Q: The starting design is a nanobody against an acyl-CoA thioester hydrolase from Bacteroidota. How does it sit?

Target: MKFFESTLTVTKEHLDALNHVNNVVYVQWIQDIATKHWNAVAPKDFAEQYIWVVAAHHIYYKGESVLGDKLLLKTYIEDNHGVISNRKVEIYKNEKLILTANTEWCLLTIATKRPTRIPQEIKDLFVS

Starting design: QVQLVESGGGLVQAGDSLRLSCAASGLTSSDYDMGWFRQAPGREREFVASITWDGTKLYGTDSVKGRFAISRDNAKNTMYLQMNSLKPEDTAVYYCAAFRSGGNVRNPDYWGQGTQVTVSS

A model of the two together, with the target as the first chain:
């Protein structure tokens, strides 16, 4: 369940003063698609034990989007290292890449609220 | 009662394309997401792809990325799997599945009977 895709349409509330999508809105979309992917694949008991928090975003803005544009968002986990999962997000407008991001997601246990090493069972959710 | 009926399977040569269909009945399309699984002989059933009612897609492995495309026609209550550049390792029984909307793809509520896809070298 490695690759997740979603579409969205740009609305007025997404726009900045130049009538382009605000850079902060892209950050929200990057986090939203990751959450949707986790919710689609994670078993209930894992969702009750673990929570993901963002440690870092590395974002490249390659193009602009405007009101009414239909965007294709794609995401997958690129690798896992210790407590960190590295997630790739790509955003396309008319098959043209307009954004790439790498987000470092840290896995916490809900019970302790502390970082925990990513279990193999969680890693396996995203490769099959 | 819910029924899922697969069609479009068959015997093809490596490099060929096939389009699988899954016609659903007895469910309201907006209440369910749909997906494809496959099972090769002697192997565990594996997830291929799923699509929500509003068109959000999930794909399983690198081996199907860019070659398979899932789609859905809500008016016909039918899901499709376009399979391009087929390889012998794609040989399996392909199963249609339905999930309650917002449900987890790991726990389908309904299954079809399956359709055989055989890819010869």
């Amino acid at each position: 369940m490695k690759f997740f895709e979603s579409t969205l349409t740009v609305t007025k509330e997404h726009l900045d003063a130049l009538n382009h999508v605000n850079n902060v809105v892209y950050v929200q979309w990057i986090q939203d698609i990751a959450t949707k992917h986790w919710n689609a694949v994670a078993p209930k008991d894992f969702a009750e034990q673990y929570i993901w928090v963002v440690a870092a975003h590395h974002i490249y803005y390659k193009g602009e989007s405007v009101l009414g544009d239909k965007l294709l968002l794609k995401t997958y986990i690129e690798d896992n290292h210790g407590v960190i999962s590295n997630r790739k997000v790509e955003i396309y407008k008319n098959e043209k890449l307009i954004l790439t991001a790498n987000t470092e997601w840290c896995l916490l246990t809900i019970a302790t609220k502390r970082p925990t090493r990513i279990p193999q069972e969680i890693k396996d959710l995203f490769v099959s | 009662q819910v029924q899922l009926v697969e069609s479009g399977g068959g015997l093809v040569q490596a490099g060929d394309s096939l389009r699988l269909s899954c016609a659903a009945s007895g469910l309201t399309s907006s209440d369910y997401d749909m997906g494809w699984f496959r099972q090769a002989p002697g192997r565990e059933r594996e997830f291929v792809a799923s699509i929500t009612w509003d068109g959000t897609k999930l794909y399983g492995t690198d081996s199907v990325k860019g070659r398979f495309a899932i789609s859905r026609d809500n008016a016909k209550n039918t899901m499709y799997l376009q399979m391009n550049s087929l390889k012998p390792e794609d040989t399996a029984v392909y199963y249609c599945a339905a999930f309650r909307s917002g449900g987890n793809v790991r726990n389908p509520d309904y299954w079809g009977q399956g359709t055989q896809v055989t890819v010869s070298s």

A: With each chain numbered sequentially, CDR2 residues Lys57 and Tyr59 form backbone hydrogen bonds with the target's N-terminal strand, while Leu58 between them rests on hydrophobic side chains. Framework residues support this pairing, and CDR3 reaches target Met1, Ala40, Ala42 and Leu125. All structures and effects here come from a prediction model, so real binding may differ.

Q: The first round is Tyr59Ser + Val105Tyr. What happens?

A: Tyr59 pairs with the backbone of target Lys2 and Phe3 and lies against Phe3 and Glu5. Val105 touches target Met1 and shares a backbone hydrogen bond with Ala40. Together the mutations are expected to reduce affinity greatly. No reliable pose emerges, and neither can be blamed separately.

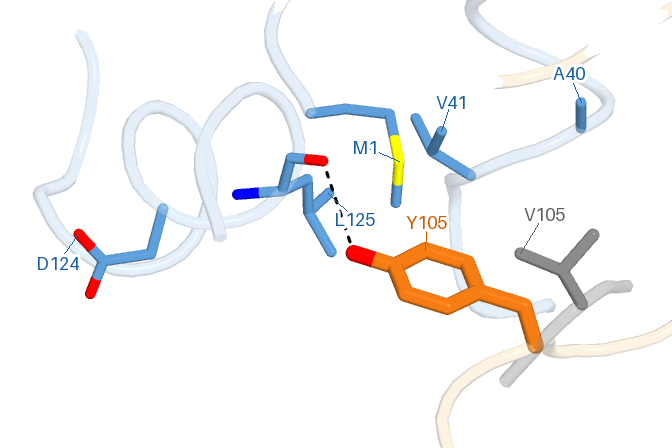
Val105Tyr, old side chain gray and new orange, with target residues including Met1, Ala40 and Leu125 in blue. Here and below, any dashes link polar atoms that lie close in one sampled model; the discussion ignores those that don't recur across predictions.

Q: And Lys57Pro + Asn104Ser?

A: Lys57 bonds backbone to backbone with target Glu5, and Asn104 to the backbone of target Ala42. A large drop in affinity is expected, with the placement uncertain. Proline lacks an amide hydrogen and could disrupt strand pairing, though Asn104Ser may also contribute.

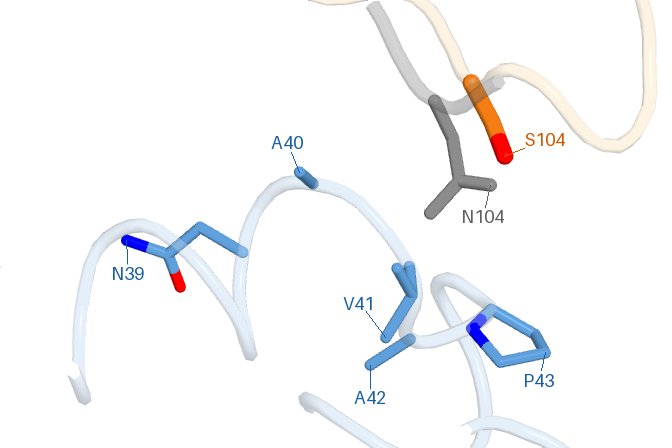
Asn104Ser, overlaid on the earlier pose, near target Val41, Ala42 and Pro43.

Q: What about Tyr59Met alone?

A: This removes the ring beside target Phe3 and Glu5, and is expected to reduce affinity sharply. The nanobody has no dependable position. Methionine offers the same backbone groups, so the tyrosine side chain itself probably matters.

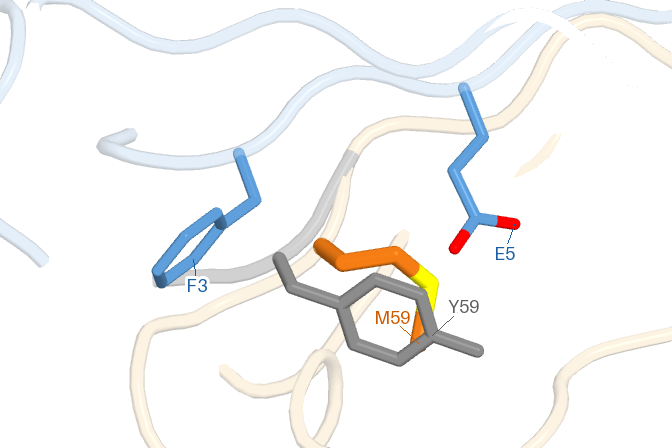
Tyr59Met beside target Phe3 and Glu5.

Q: How does Thr56Ser + Lys57Ser fare?

A: Thr56 touches target Phe4 and Ser6, hydrogen bonding to the latter, while Lys57 pairs with Glu5. The combination is expected to enhance affinity and becomes the current lead. Both hydrogen bonds and the Phe4 contact persist, and binder Arg106 gains a bond to the backbone of target Asp124. Smaller side chains may let the strands settle together, but neither mutation is isolated.

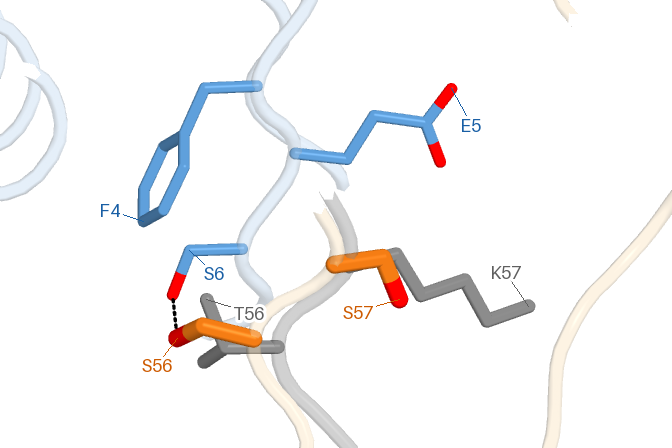
Thr56Ser + Lys57Ser along target Phe4, Glu5 and Ser6.

Q: On that lead, what does Ser29Phe + Ser57Thr do?

A: Ser29, in CDR1, has no consistent target contact, and Ser57 pairs with target Glu5. Affinity is expected to fall. Phe29 finds no lasting partner and Thr57 keeps the backbone bond, while binder Ser56 gains packing with target Ser6 and Tyr59 loses it with Glu5. Threonine's branch may nudge its neighbours, although an effect of Phe29 remains possible.

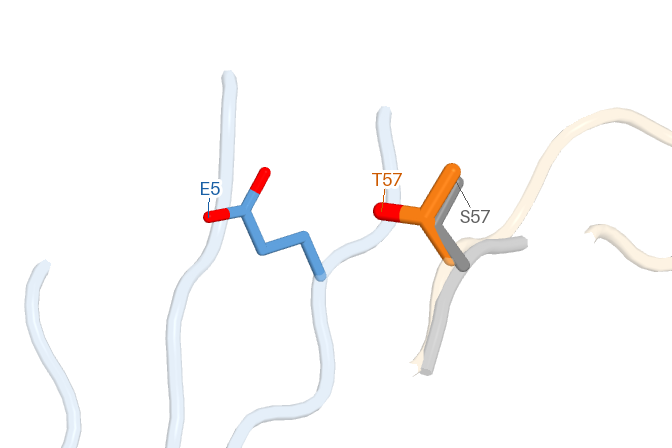
Ser57Thr opposite target Glu5.

Q: And Tyr59Asn + Val105Leu?

A: Tyr59 lies along target Lys2, Phe3 and Glu5, and Val105 touches target Met1. This round is expected to reduce affinity heavily, leaving no trustworthy pose. Small, polar asparagine probably cannot replace the ring, and leucine's share is unknown.

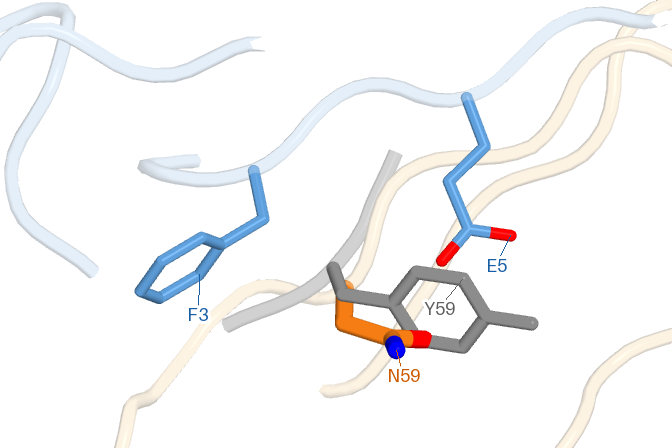
Tyr59Asn, overlaid on the earlier pose, with target Phe3 and Glu5.

Q: What comes of Ser57His + Tyr59Leu?

A: Both original residues pair with the target strand, Ser57 at Glu5 and Tyr59 at Lys2 and Phe3. Much lower affinity is expected. His57 keeps its backbone bond and Leu59 still contacts Phe3 and Glu5, but the Lys2 bond disappears and the nanobody shifts. Hydrophobicity alone at position 59 may be insufficient, though histidine could contribute too.

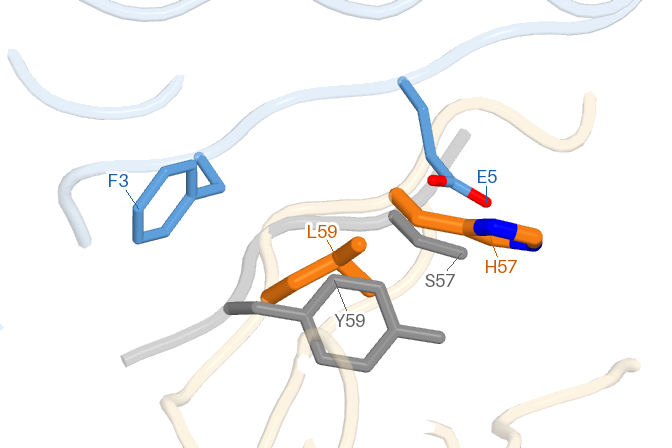
Ser57His + Tyr59Leu against target Phe3 and Glu5.

Q: What about Leu58Met?

A: Leu58 nestles among target Met1, Phe4 and Val41, where strand meets helix. The mutation is expected to reduce affinity greatly, and the binding position becomes unclear. Methionine is also hydrophobic, but its longer, flexible chain may fit this patch poorly.

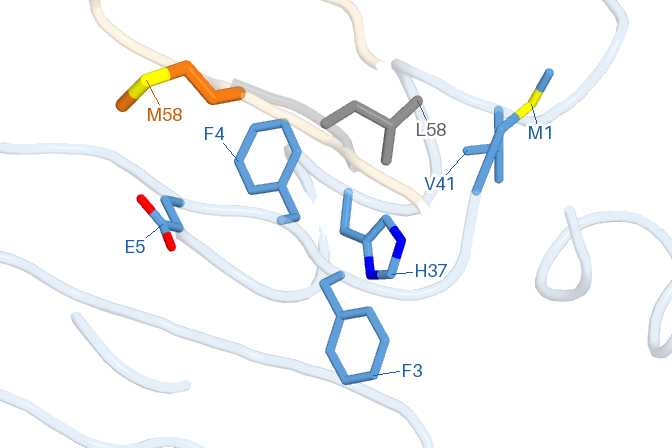
Leu58Met, overlaid on the earlier pose, among target Met1, Phe4 and Val41.

Q: And Tyr59Trp + Arg106Asp?

A: Tyr59 rests on target Phe3 and Glu5. Arg106 touches target Met1 and Leu125 and bonds to the backbone of Asp124 and Leu125. Predicted affinity drops steeply, without a settled pose. Tryptophan may be too bulky, and aspartate lacks arginine's reach and hydrogen bond donors, so either could be responsible.

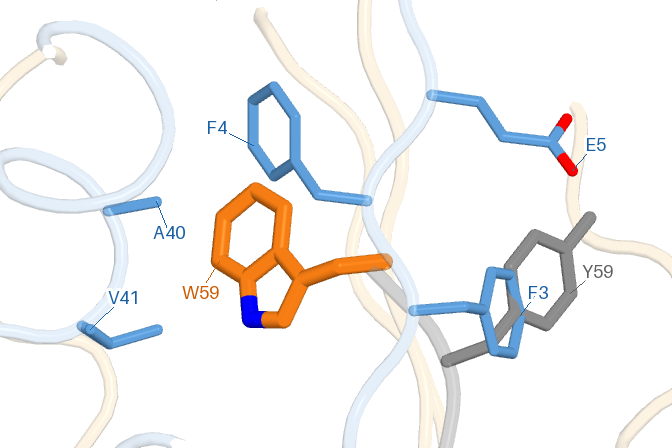
Tyr59Trp near target Phe3, Phe4 and Glu5.

Q: How does Leu58Phe do?

A: It replaces leucine against target Met1, Phe4 and Val41, and is expected to reduce affinity severely. New contacts cannot be assigned reliably, but a rigid ring may crowd the patch.

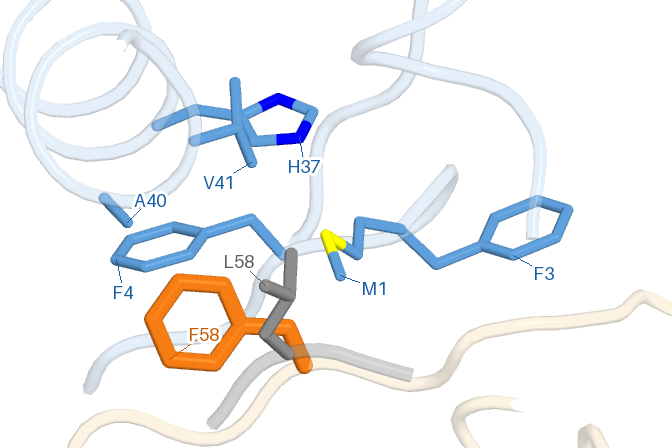
Leu58Phe, overlaid on the earlier pose, near target Met1, Phe4 and Val41.

Q: And Leu58Val?

A: The same leucine contacts are at stake, and again a large loss of affinity is expected. The placement is unresolved. Valine is shorter and may fail to span the patch.

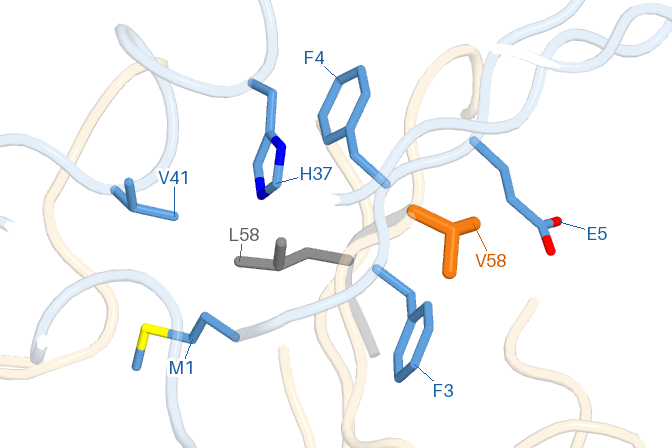
Leu58Val, overlaid on the earlier pose, facing target Met1, Phe4 and Val41.

Q: What does Leu58Ile + Val105Ser give?

A: Both original residues touch target Met1, with Leu58 also reaching Phe4 and Val41. The pair is expected to reduce affinity greatly, and no clear pose results. Isoleucine branches differently from leucine, while serine gives up hydrophobic surface, so both are plausible causes.

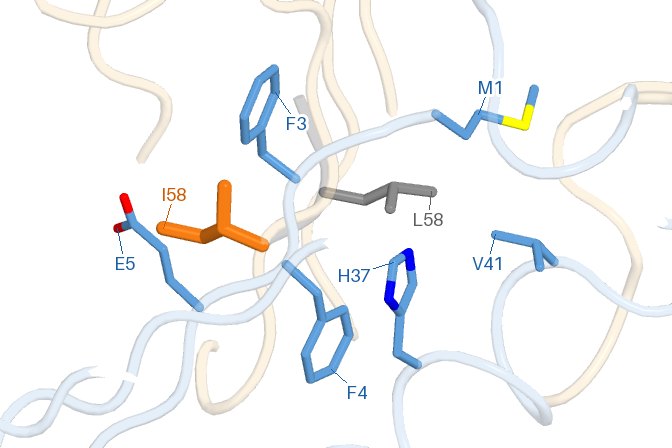
Leu58Ile, overlaid on the earlier pose, with target Met1, Phe4 and Val41.

Q: And Ser57His + Val105Ile?

A: Ser57 pairs with target Glu5, and Val105 leans on target Met1. Expected affinity is far below the current lead's. His57 adds packing and another hydrogen bond with Glu5, Ile105 retains Met1, and binder Arg106 loses its bond to target Asp124. These contacts do not readily explain so large a decline.

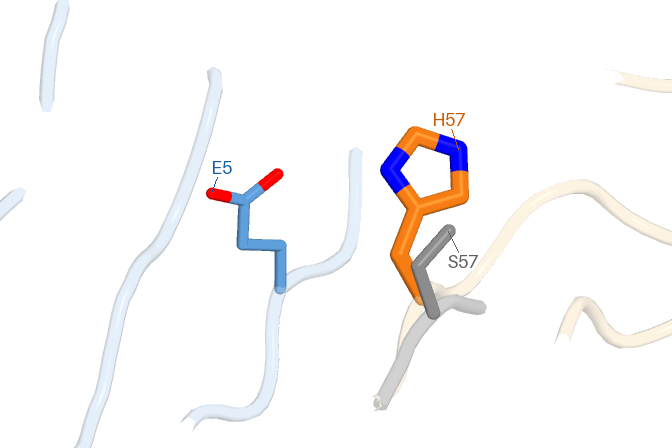
Ser57His beside target Glu5.

Q: What about Ser56Thr?

A: Ser56 touches target Phe4 and hydrogen bonds to Ser6. Restoring threonine is expected to reduce affinity sharply, leaving the pose uncertain. The starting design accommodates Thr56 alongside Lys57, so the extra methyl's cost may depend on its neighbour.

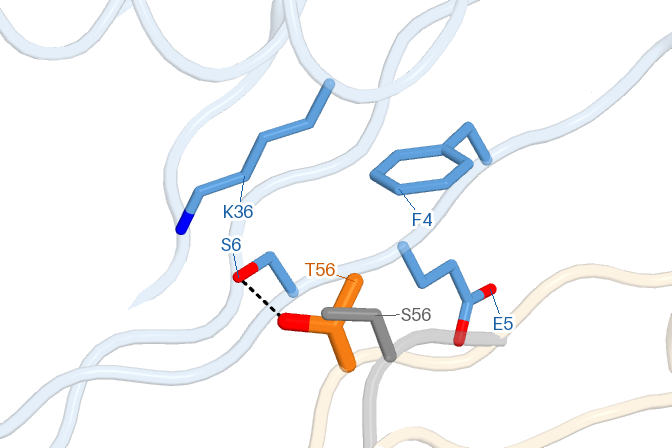
Ser56Thr near target Phe4, Ser6 and Lys36.

Q: And Thr52Leu?

A: Thr52, in CDR2, makes no stable target contact. Leucine is expected to enhance affinity, making this the current lead. It only grazes target Phe4 and Lys36, but that lysine gains a salt bridge from binder Asp54 and a hydrogen bond from Ser56. Binder Arg106 loses its bond to target Asp124. The benefit is probably indirect, through repositioning of the loop.

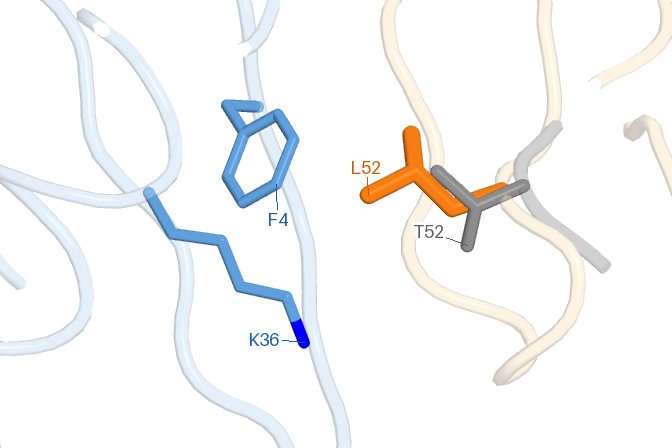
Thr52Leu near target Phe4 and Lys36.

Q: Which design is best overall?

A: Thr52Leu + Thr56Ser + Lys57Ser is expected to enhance affinity greatly over the start, with a confidently predicted interface.

Final design: QVQLVESGGGLVQAGDSLRLSCAASGLTSSDYDMGWFRQAPGREREFVASILWDGSSLYGTDSVKGRFAISRDNAKNTMYLQMNSLKPEDTAVYYCAAFRSGGNVRNPDYWGQGTQVTVSS

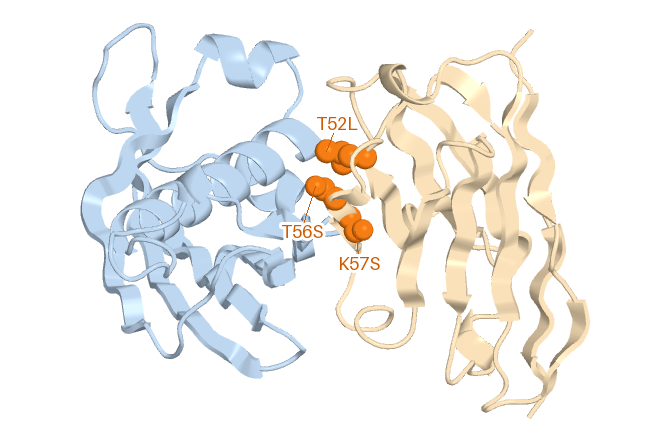
The final complex, target pale blue and binder pale orange, with side chains that differ from the start as orange spheres.

Q: What does this target want from a binder?

A: The predictions favor backbone pairing between binder positions 57 and 59 and the target's N-terminal strand. Leucine at 58 suits target Met1, Phe4 and Val41, and tyrosine at 59 suits target Phe3. Around this core they favor serines together at 56 and 57, and leucine at 52, with Asp54 engaging target Lys36. Binder Val105 and Arg106 cover target Met1 and seem worth keeping, although they are only mutated alongside other positions. The predictions argue against replacing Leu58 or Tyr59, even with similar side chains, and against enlarging either serine, most directly at 56.